Engineer: The target is an antibiotic biosynthesis monooxygenase family protein from Xanthomonadaceae: MDVHRLIAVTPVDSTRTPVRLPSQGISRMIDGLGFCVIYRARVHPDKEAKYIAAWSTLTSLIRSQRGGLGSRLHKGADGIWYAYAQWESAQARSDAFALPSVHPSAHADMMECIIEFLPEIPLDPIEDQLVPVSALRANASSR

The starting design is a 69-residue minibinder: EEPYLSDAERRDKADRVVRYILAMNGEPGRDSREYRELKARVLRATPRARSATEIFVTAERLFAEYRAQ

Computed backbone of the complex, before any changes:
């Protein structure tokens, strides 16, 4: 069976709005708290350093070239690796993933490290009161 | 000049790449017909691949071509 037919049989939504206002310059207002995704993967224990390096290269380039708003990588106590990622919107993320990889060899390296890619968890942020750990050091002098 | 990947390496790399591409596009099924068909396409298109990067680039192109329909 042709992959083209499989893909064509499962169109979910054709409401993509290709028309964007030209106001997408360097100063862009973000209504609300944007869009977040938790990516989840099991990683080969022997390849964790390579995974971190490839992930870091990709995340930096996604931020500089694809509109990503940053990400944090975590190794969970359950052994699953979690990457919390921020985007301006679900559409911004979809548009970014429609483009070719920012770094095909780093992408391939990252995938070589993954045993299993688990379903992503999309999140609608409601409140944000995060403080970076480095800010704790800045405040320690007042104790 | 890099040697060609073994058949076992090529199959393993194609599997990982296809699972990733489908998961990032909302179709993360492990046993889906879409997964099996895209993987078969990628394998047929990369009989002489020399790297995981080559397989990834090919898989991206094949997926984009079919999604564009």
């Amino acid at each position: 069976m042709d992959v083209h037919r499989l893909i064509a049989v499962t169109p979910v939504d054709s409401t993509r709005t290709p028309v964007r206002l030209p106001s997408q310059g360097i100063s862009r207002m973000i209504d609300g708290l944007g869009f977040c995704v938790i990516y989840r993967a099991r990683v080969h224990p022997d390849k964790e350093a390579k995974y971190i390096a490839a992930w870091s290269t990709l995340t930096s380039l996604i931020r500089s070239q694809r509109g990503g708003l940053g990400s944090r990588l975590h190794k969970g106590a359950d052994g699953i690796w979690y990457a919390y990622a921020q985007w301006e919107s679900a559409q911004a993320r979809s548009d970014a993933f429609a483009l070719p990889s920012v770094h095909p060899s780093a992408h391939a390296d990252m995938m070589e490290c993954i045993i299993e890619f688990l379903p992503e968890i999309p999140l609608d942020p409601i409140e944000d009161q995060l403080v970076p750990v480095s800010a704790l050091r800045a405040n320690a002098s007042s104790r | 000049e890099e040697p060609y990947l073994s058949d076992a390496e090529r199959r393993d790399k194609a599997d990982r790449v296809v699972r990733y591409i489908l998961a990032m596009n909302g179709e993360p099924g492990r046993d889906s017909r879409e997964y099996r068909e895209l993987k078969a396409r990628v394998l047929r298109a990369t009989p002489r691949a020399r790297s995981a990067t080559e397989i990834f680039v090919t898989a991206e192109r094949l997926f984009a071509e079919y999604r564009a329909q």

How does it sit?

Analyst: Mainly on its first and third helices. From the first, Val17, Tyr20 and Met24 cover a largely hydrophobic target patch including Phe97, Met111 and Phe117. The third lies along the target's Pro100 to Glu112 stretch. All structures and binding effects here come from computation, not measurement.

Engineer: Binder Val17 touches target Met111, while loop residue Arg30 has no steady contact. Would valine 17 to arginine with arginine 30 to tyrosine mature affinity?

Analyst: No, predicted affinity erodes sharply, and no reliable pose emerges. A long, charged side chain may suit the greasy Met111 surface poorly.

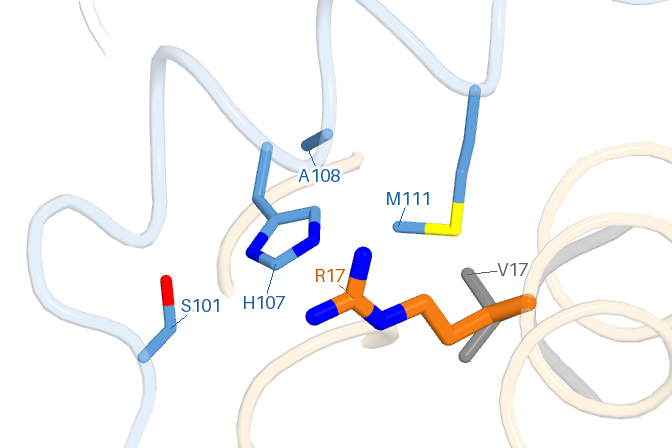
Valine 17 to arginine, overlaid on the earlier pose near target His107 and Met111, with the old side chain gray, the new orange and target residues blue. These views use one predicted model apiece and draw its polar contacts as dashes; the discussion ignores those that don't recur across predictions.

Engineer: Arg16 hydrogen-bonds to the backbone of target Ile114, and Ala64 has no stable partner. Which way does binding move with arginine 16 to leucine and alanine 64 to arginine?

Analyst: Upward in the prediction, making this the parent sequence. The binder shifts, Leu16 meets target Met111, Glu112 and Phe117, and Arg64 reaches Pro100. Added nonpolar contact probably outweighs the lost hydrogen bond.

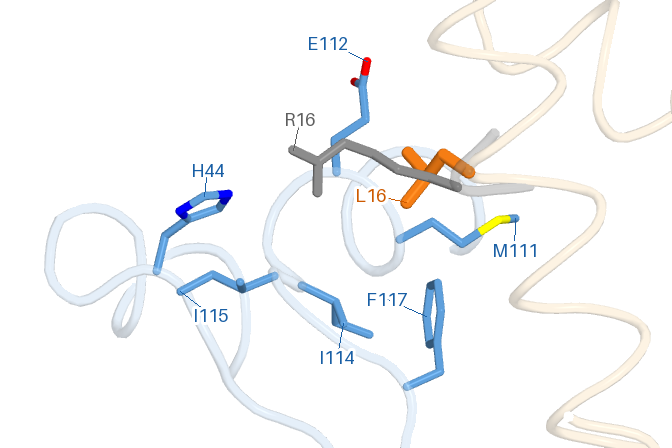
Arginine 16 to leucine, with target Met111, Glu112, Ile114 and Phe117.

Engineer: Ala14 makes no lasting contact, and Thr53 rests on target Pro104 and Ser105. Does alanine 14 to valine plus threonine 53 to valine raise binding?

Analyst: It doesn't; it lowers modelled binding greatly. In a shifted pose, Val53 keeps both partners and adds target Ala108, while Val14 stays uninvolved. These contacts don't explain the drop.

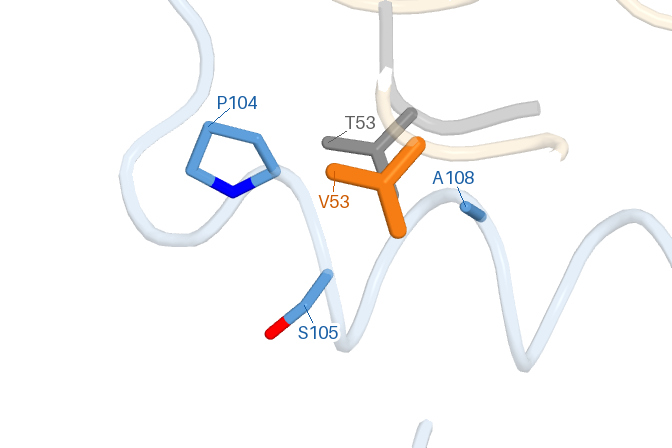
Threonine 53 to valine, with target Pro104, Ser105 and Ala108.

Engineer: Phe56 lies against target Ser101, Pro104, His107 and Met111, and Val57 against Pro104. What happens with phenylalanine 56 to glutamine and valine 57 to phenylalanine?

Analyst: Predicted binding decreases steeply, with no trustworthy placement. Glutamine probably cannot replace the ring's broad packing, and Phe57 may crowd the target.

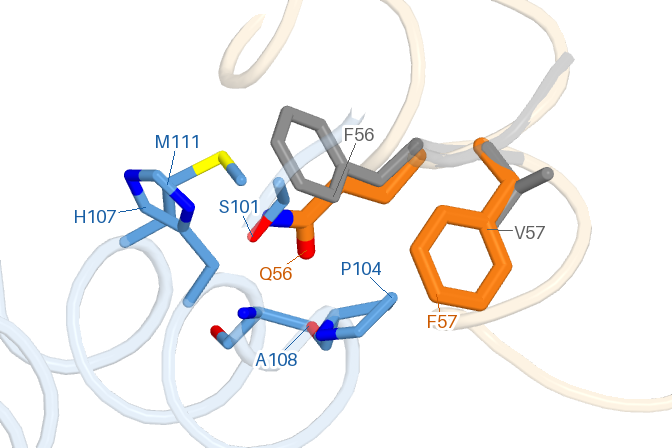
Phenylalanine 56 to glutamine and valine 57 to phenylalanine, overlaid on the earlier pose near target Pro104 and His107.

Engineer: Arg19 grazes target Phe117. Glu60 touches target Pro100 and Ser101, hydrogen-bonding to the serine's backbone. Could arginine 19 to glutamine with glutamate 60 to arginine weaken the interaction?

Analyst: Yes, it is expected to weaken greatly, and the pose becomes uncertain. Arginine's side chain cannot accept a hydrogen bond as glutamate's can, which may matter here.

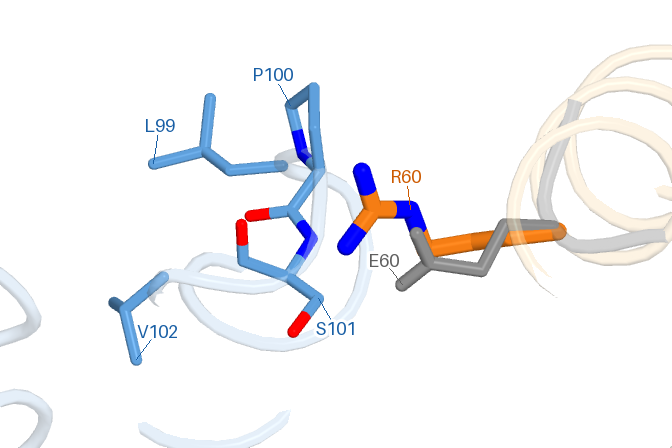
Glutamate 60 to arginine, overlaid on the earlier pose near target Pro100 and Ser101.

Engineer: Ala23 currently has no steady contact, and Ala52 touches target Glu112. Is my colleague right that alanine 23 to phenylalanine with alanine 52 to leucine binds more poorly than the parent sequence?

Analyst: No, it is predicted to bind more strongly and becomes the parent sequence. As the binder resettles, Phe23 covers target Phe117, Leu118 and Pro119, and Leu52 adds Ala108, though Leu16 leaves Glu112. The larger hydrophobic side chains plausibly fill unused space.

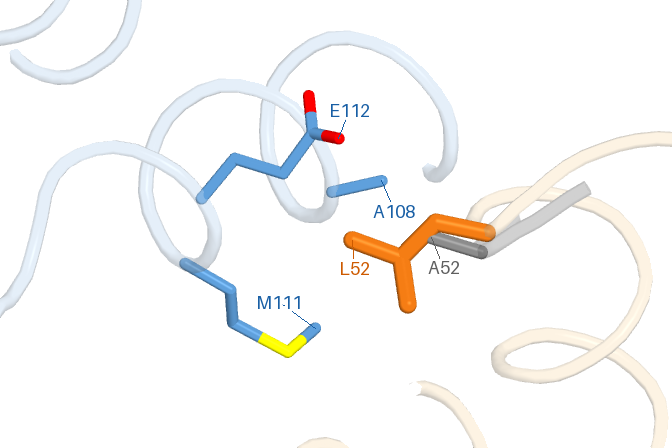
Alanine 52 to leucine, with target Ala108, Met111 and Glu112.

Engineer: Leu16 now touches target Met111 and Phe117, and Thr53 still meets Pro104 and Ser105. Would leucine 16 to methionine with threonine 53 to serine count as affinity-maturing?

Analyst: No, computed affinity erodes. Met16 trades target Phe117 for Glu112, while Ser53 keeps the same partners. Losing the aromatic contact may be the cost.

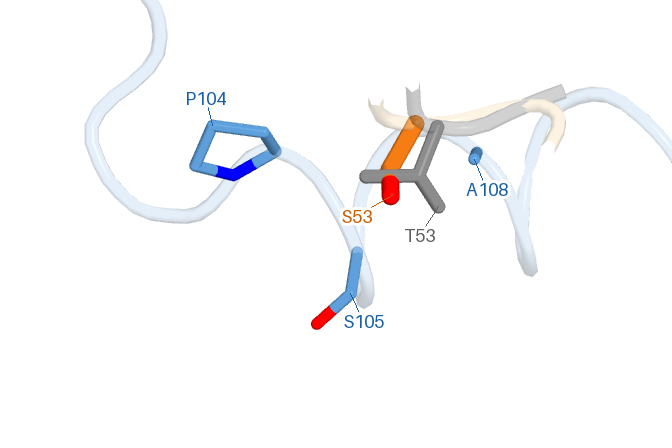
Threonine 53 to serine, with target Pro104, Ser105 and Ala108.

Engineer: Loop residue Gly29 has no regular partner, and Arg64 touches target Pro100. In which direction do glycine 29 to threonine and arginine 64 to phenylalanine take binding?

Analyst: Upward: modelled binding improves, and both mutations join the parent sequence. The pose adjusts and Phe64 spreads over target Ala98, Leu99 and Pro100. That wider coverage may help, although Thr29, still without a partner, could act indirectly.

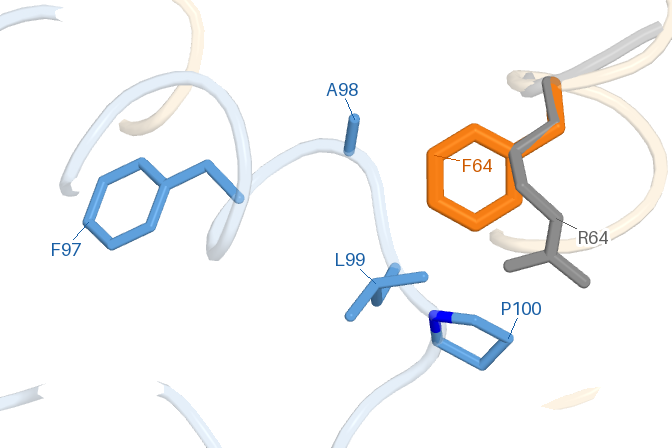
Arginine 64 to phenylalanine, with target Ala98, Leu99 and Pro100.

Engineer: Glu60 holds the backbone of target Ser101, and Tyr66 touches target Ile7. Say whether glutamate 60 to isoleucine with tyrosine 66 to tryptophan raises binding.

Analyst: It doesn't; predicted binding falls a long way. The binder moves, neither new residue keeps steady contact, and Phe64 loses target Pro100. Isoleucine's side chain cannot hydrogen-bond, so this end may lose its anchor.

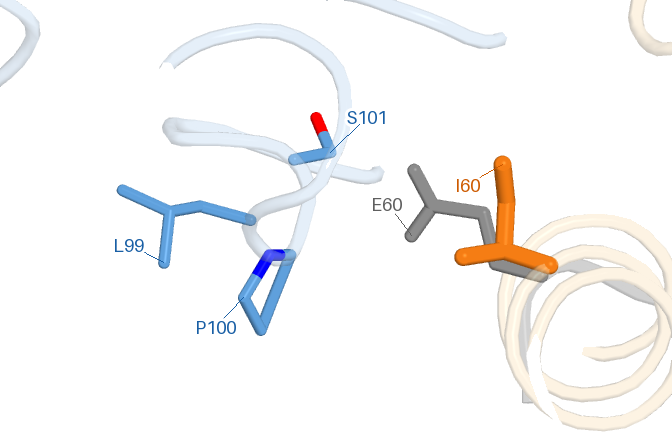
Glutamate 60 to isoleucine, with target Leu99, Pro100 and Ser101.

Engineer: Phe23 covers target Phe117 to Pro119, Glu60 holds Ser101, and Phe64 covers Ala98 to Pro100. What follows from phenylalanine 23 to methionine, glutamate 60 to glutamine and phenylalanine 64 to alanine?

Analyst: Expected binding decreases. In the altered pose, Met23 keeps only target Phe117, Gln60 just brushes Ser101, and Ala64 loses touch. Any of these losses could contribute.

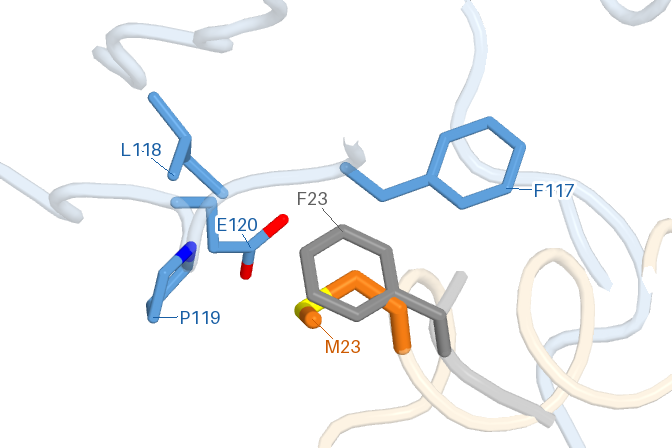
Phenylalanine 23 to methionine, with target Phe117, Leu118 and Pro119.

Engineer: With Glu60 on target Pro100 and Ser101, and Phe63 on Ile7, could glutamate 60 to leucine plus phenylalanine 63 to tyrosine weaken the interaction?

Analyst: Yes, severely, according to the prediction. Both new residues disengage, and the shift takes Phe64 off target Leu99 and Pro100. This again suggests that a hydrophobic residue cannot replace the Ser101 hydrogen bond.

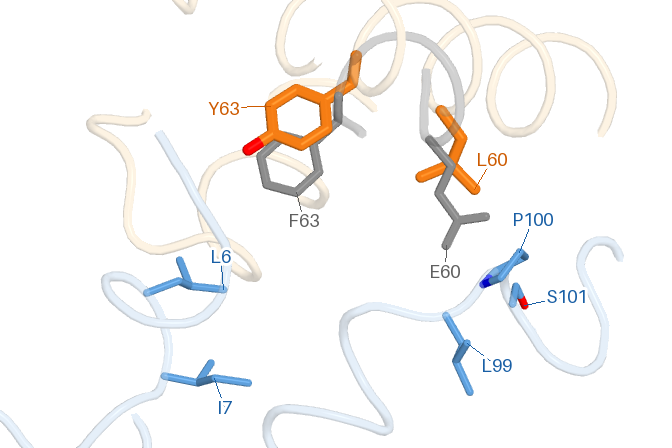
Glutamate 60 to leucine and phenylalanine 63 to tyrosine, with target Ile7, Pro100 and Ser101.

Engineer: Leu16 sits on target Met111 and Phe117, while Arg67 skims Ile7 and Ala98. My colleague thinks leucine 16 to methionine with arginine 67 to glutamine binds more poorly. Is that true?

Analyst: Yes, the prediction agrees. The pose changes, Met16 retains only target Met111, and Gln67 has no steady partner. Both methionine designs lose that Phe117 contact, hinting that branched leucine fits better.

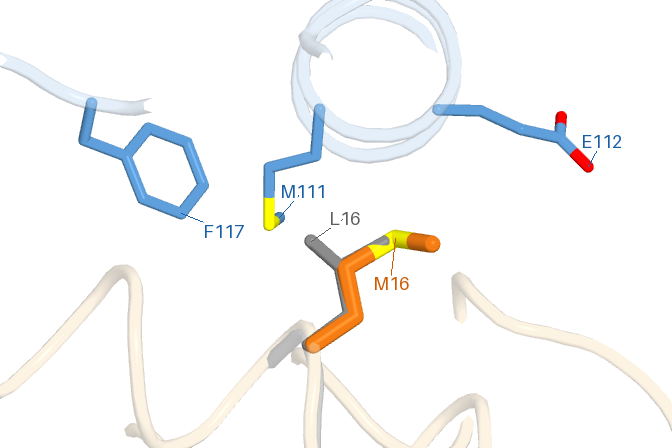
Leucine 16 to methionine, with target Met111, Glu112 and Phe117.

Engineer: Lys13 forms a salt bridge with target Glu112, Leu22 has no stable contact, and Thr53 meets Pro104 and Ser105. Would lysine 13 to glutamine, leucine 22 to lysine and threonine 53 to serine mature affinity?

Analyst: No, modelled affinity erodes heavily. Ser53 keeps its partners, but Gln13 and Lys22 have none, and Phe23 slips off target Pro119 as the binder moves. The lost salt bridge may contribute, but nothing isolates it.

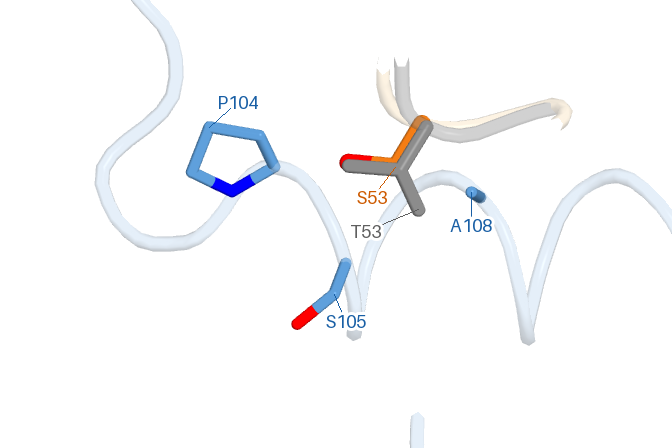
Threonine 53 to serine, beside target Pro104, Ser105 and Ala108.

Engineer: Tyr20 hydrogen-bonds to target His107 and touches Met111 and Phe117. Phe56 spans Ser101, Pro104, His107 and Met111, and Phe63 meets Ile7. Which way does binding go with tyrosine 20 to histidine, phenylalanine 56 to valine and phenylalanine 63 to tyrosine?

Analyst: Downward: predicted binding deteriorates markedly. His20 preserves its contacts in the shifted pose, but Val56 reaches only target Ala108 and Met111, and Tyr63 disengages. Valine is probably too small to replace the ring.

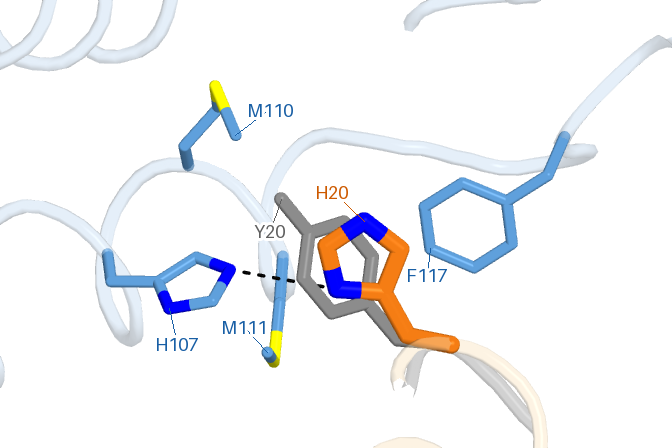
Tyrosine 20 to histidine, with target His107, Met110, Met111 and Phe117.

Engineer: Met24 touches target Phe97, Glu60 holds Pro100 and Ser101, and Phe64 covers Ala98 to Pro100. Do methionine 24 to leucine, glutamate 60 to aspartate and phenylalanine 64 to arginine raise binding?

Analyst: They do in the model, giving a new parent sequence. Asp60 keeps the Ser101 bond, Arg64 keeps the ring's partners, and Leu24 makes a backbone hydrogen bond with target Tyr39. The binder repositions: Tyr20 gains target Ile114, Phe23 swaps Leu118 and Pro119 for Arg40, and Asn25 reaches Phe97. Lys13's salt bridge disappears, so the benefit probably reflects the overall fit.

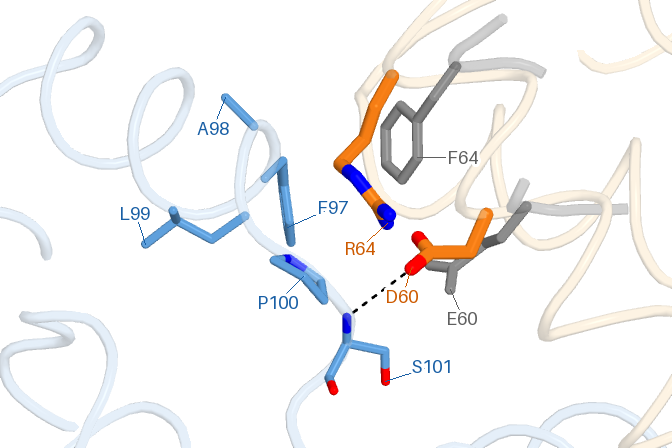
Phenylalanine 64 to arginine and glutamate 60 to aspartate, with target Phe97 through Ser101.

Engineer: Val17, Tyr20 and Phe56 all touch target Met111. Tyr20 also bonds to His107, and Phe56 reaches Pro104. What happens with valine 17 to tyrosine, tyrosine 20 to phenylalanine and phenylalanine 56 to threonine?

Analyst: Computed binding drops drastically, leaving no dependable pose. Crowding at 17, the missing hydroxyl at 20 and reduced packing at 56 are all plausible causes.

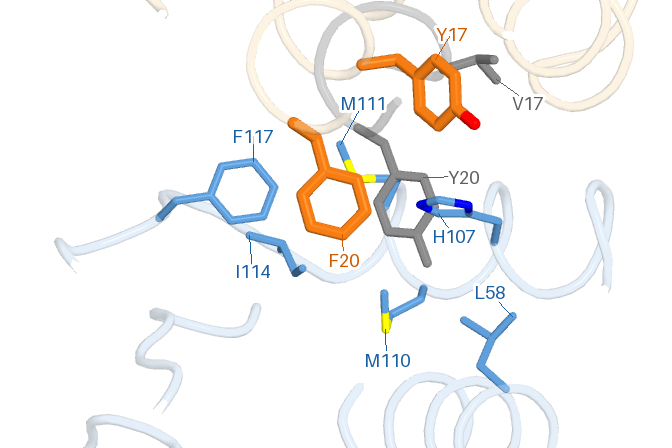
Tyrosine 20 to phenylalanine and valine 17 to tyrosine, overlaid on the earlier pose near target His107 and Met111.

Engineer: Which design is best overall?

Analyst: The one carrying Leu16, Phe23, Leu24, Thr29, Leu52, Asp60 and Arg64. It has a confidently modelled interface and is predicted to bind far better than the start: EEPYLSDAERRDKADLVVRYILFLNGEPTRDSREYRELKARVLRATPRARSLTEIFVTADRLFREYRAQ

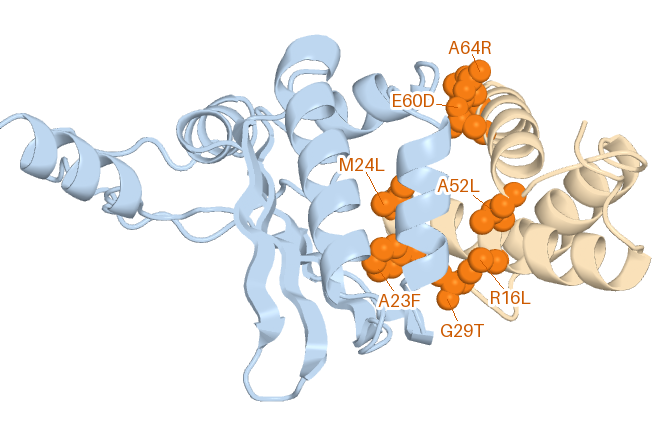
The final complex, with the target pale blue, the binder pale orange and changed side chains as orange spheres.

Engineer: What does this target want from a binder?

Analyst: The predictions favor hydrophobic coverage of target Met111 and Phe117, through binder Leu16, compact Val17, aromatic Phe23 and Leu52, with Tyr20 hydrogen-bonding to target His107. Along the third helix, they favor Thr53, Phe56 and Val57 around target Pro104, an acidic residue at 60 for the Ser101 backbone, and a large residue at 64 over Ala98 to Pro100.

They argue against methionine at 16, bulk at 17, replacing Thr53 or the ring at 56, and neutral or positive residues at 60. Because the mutations always come in groups, these preferences remain inferences.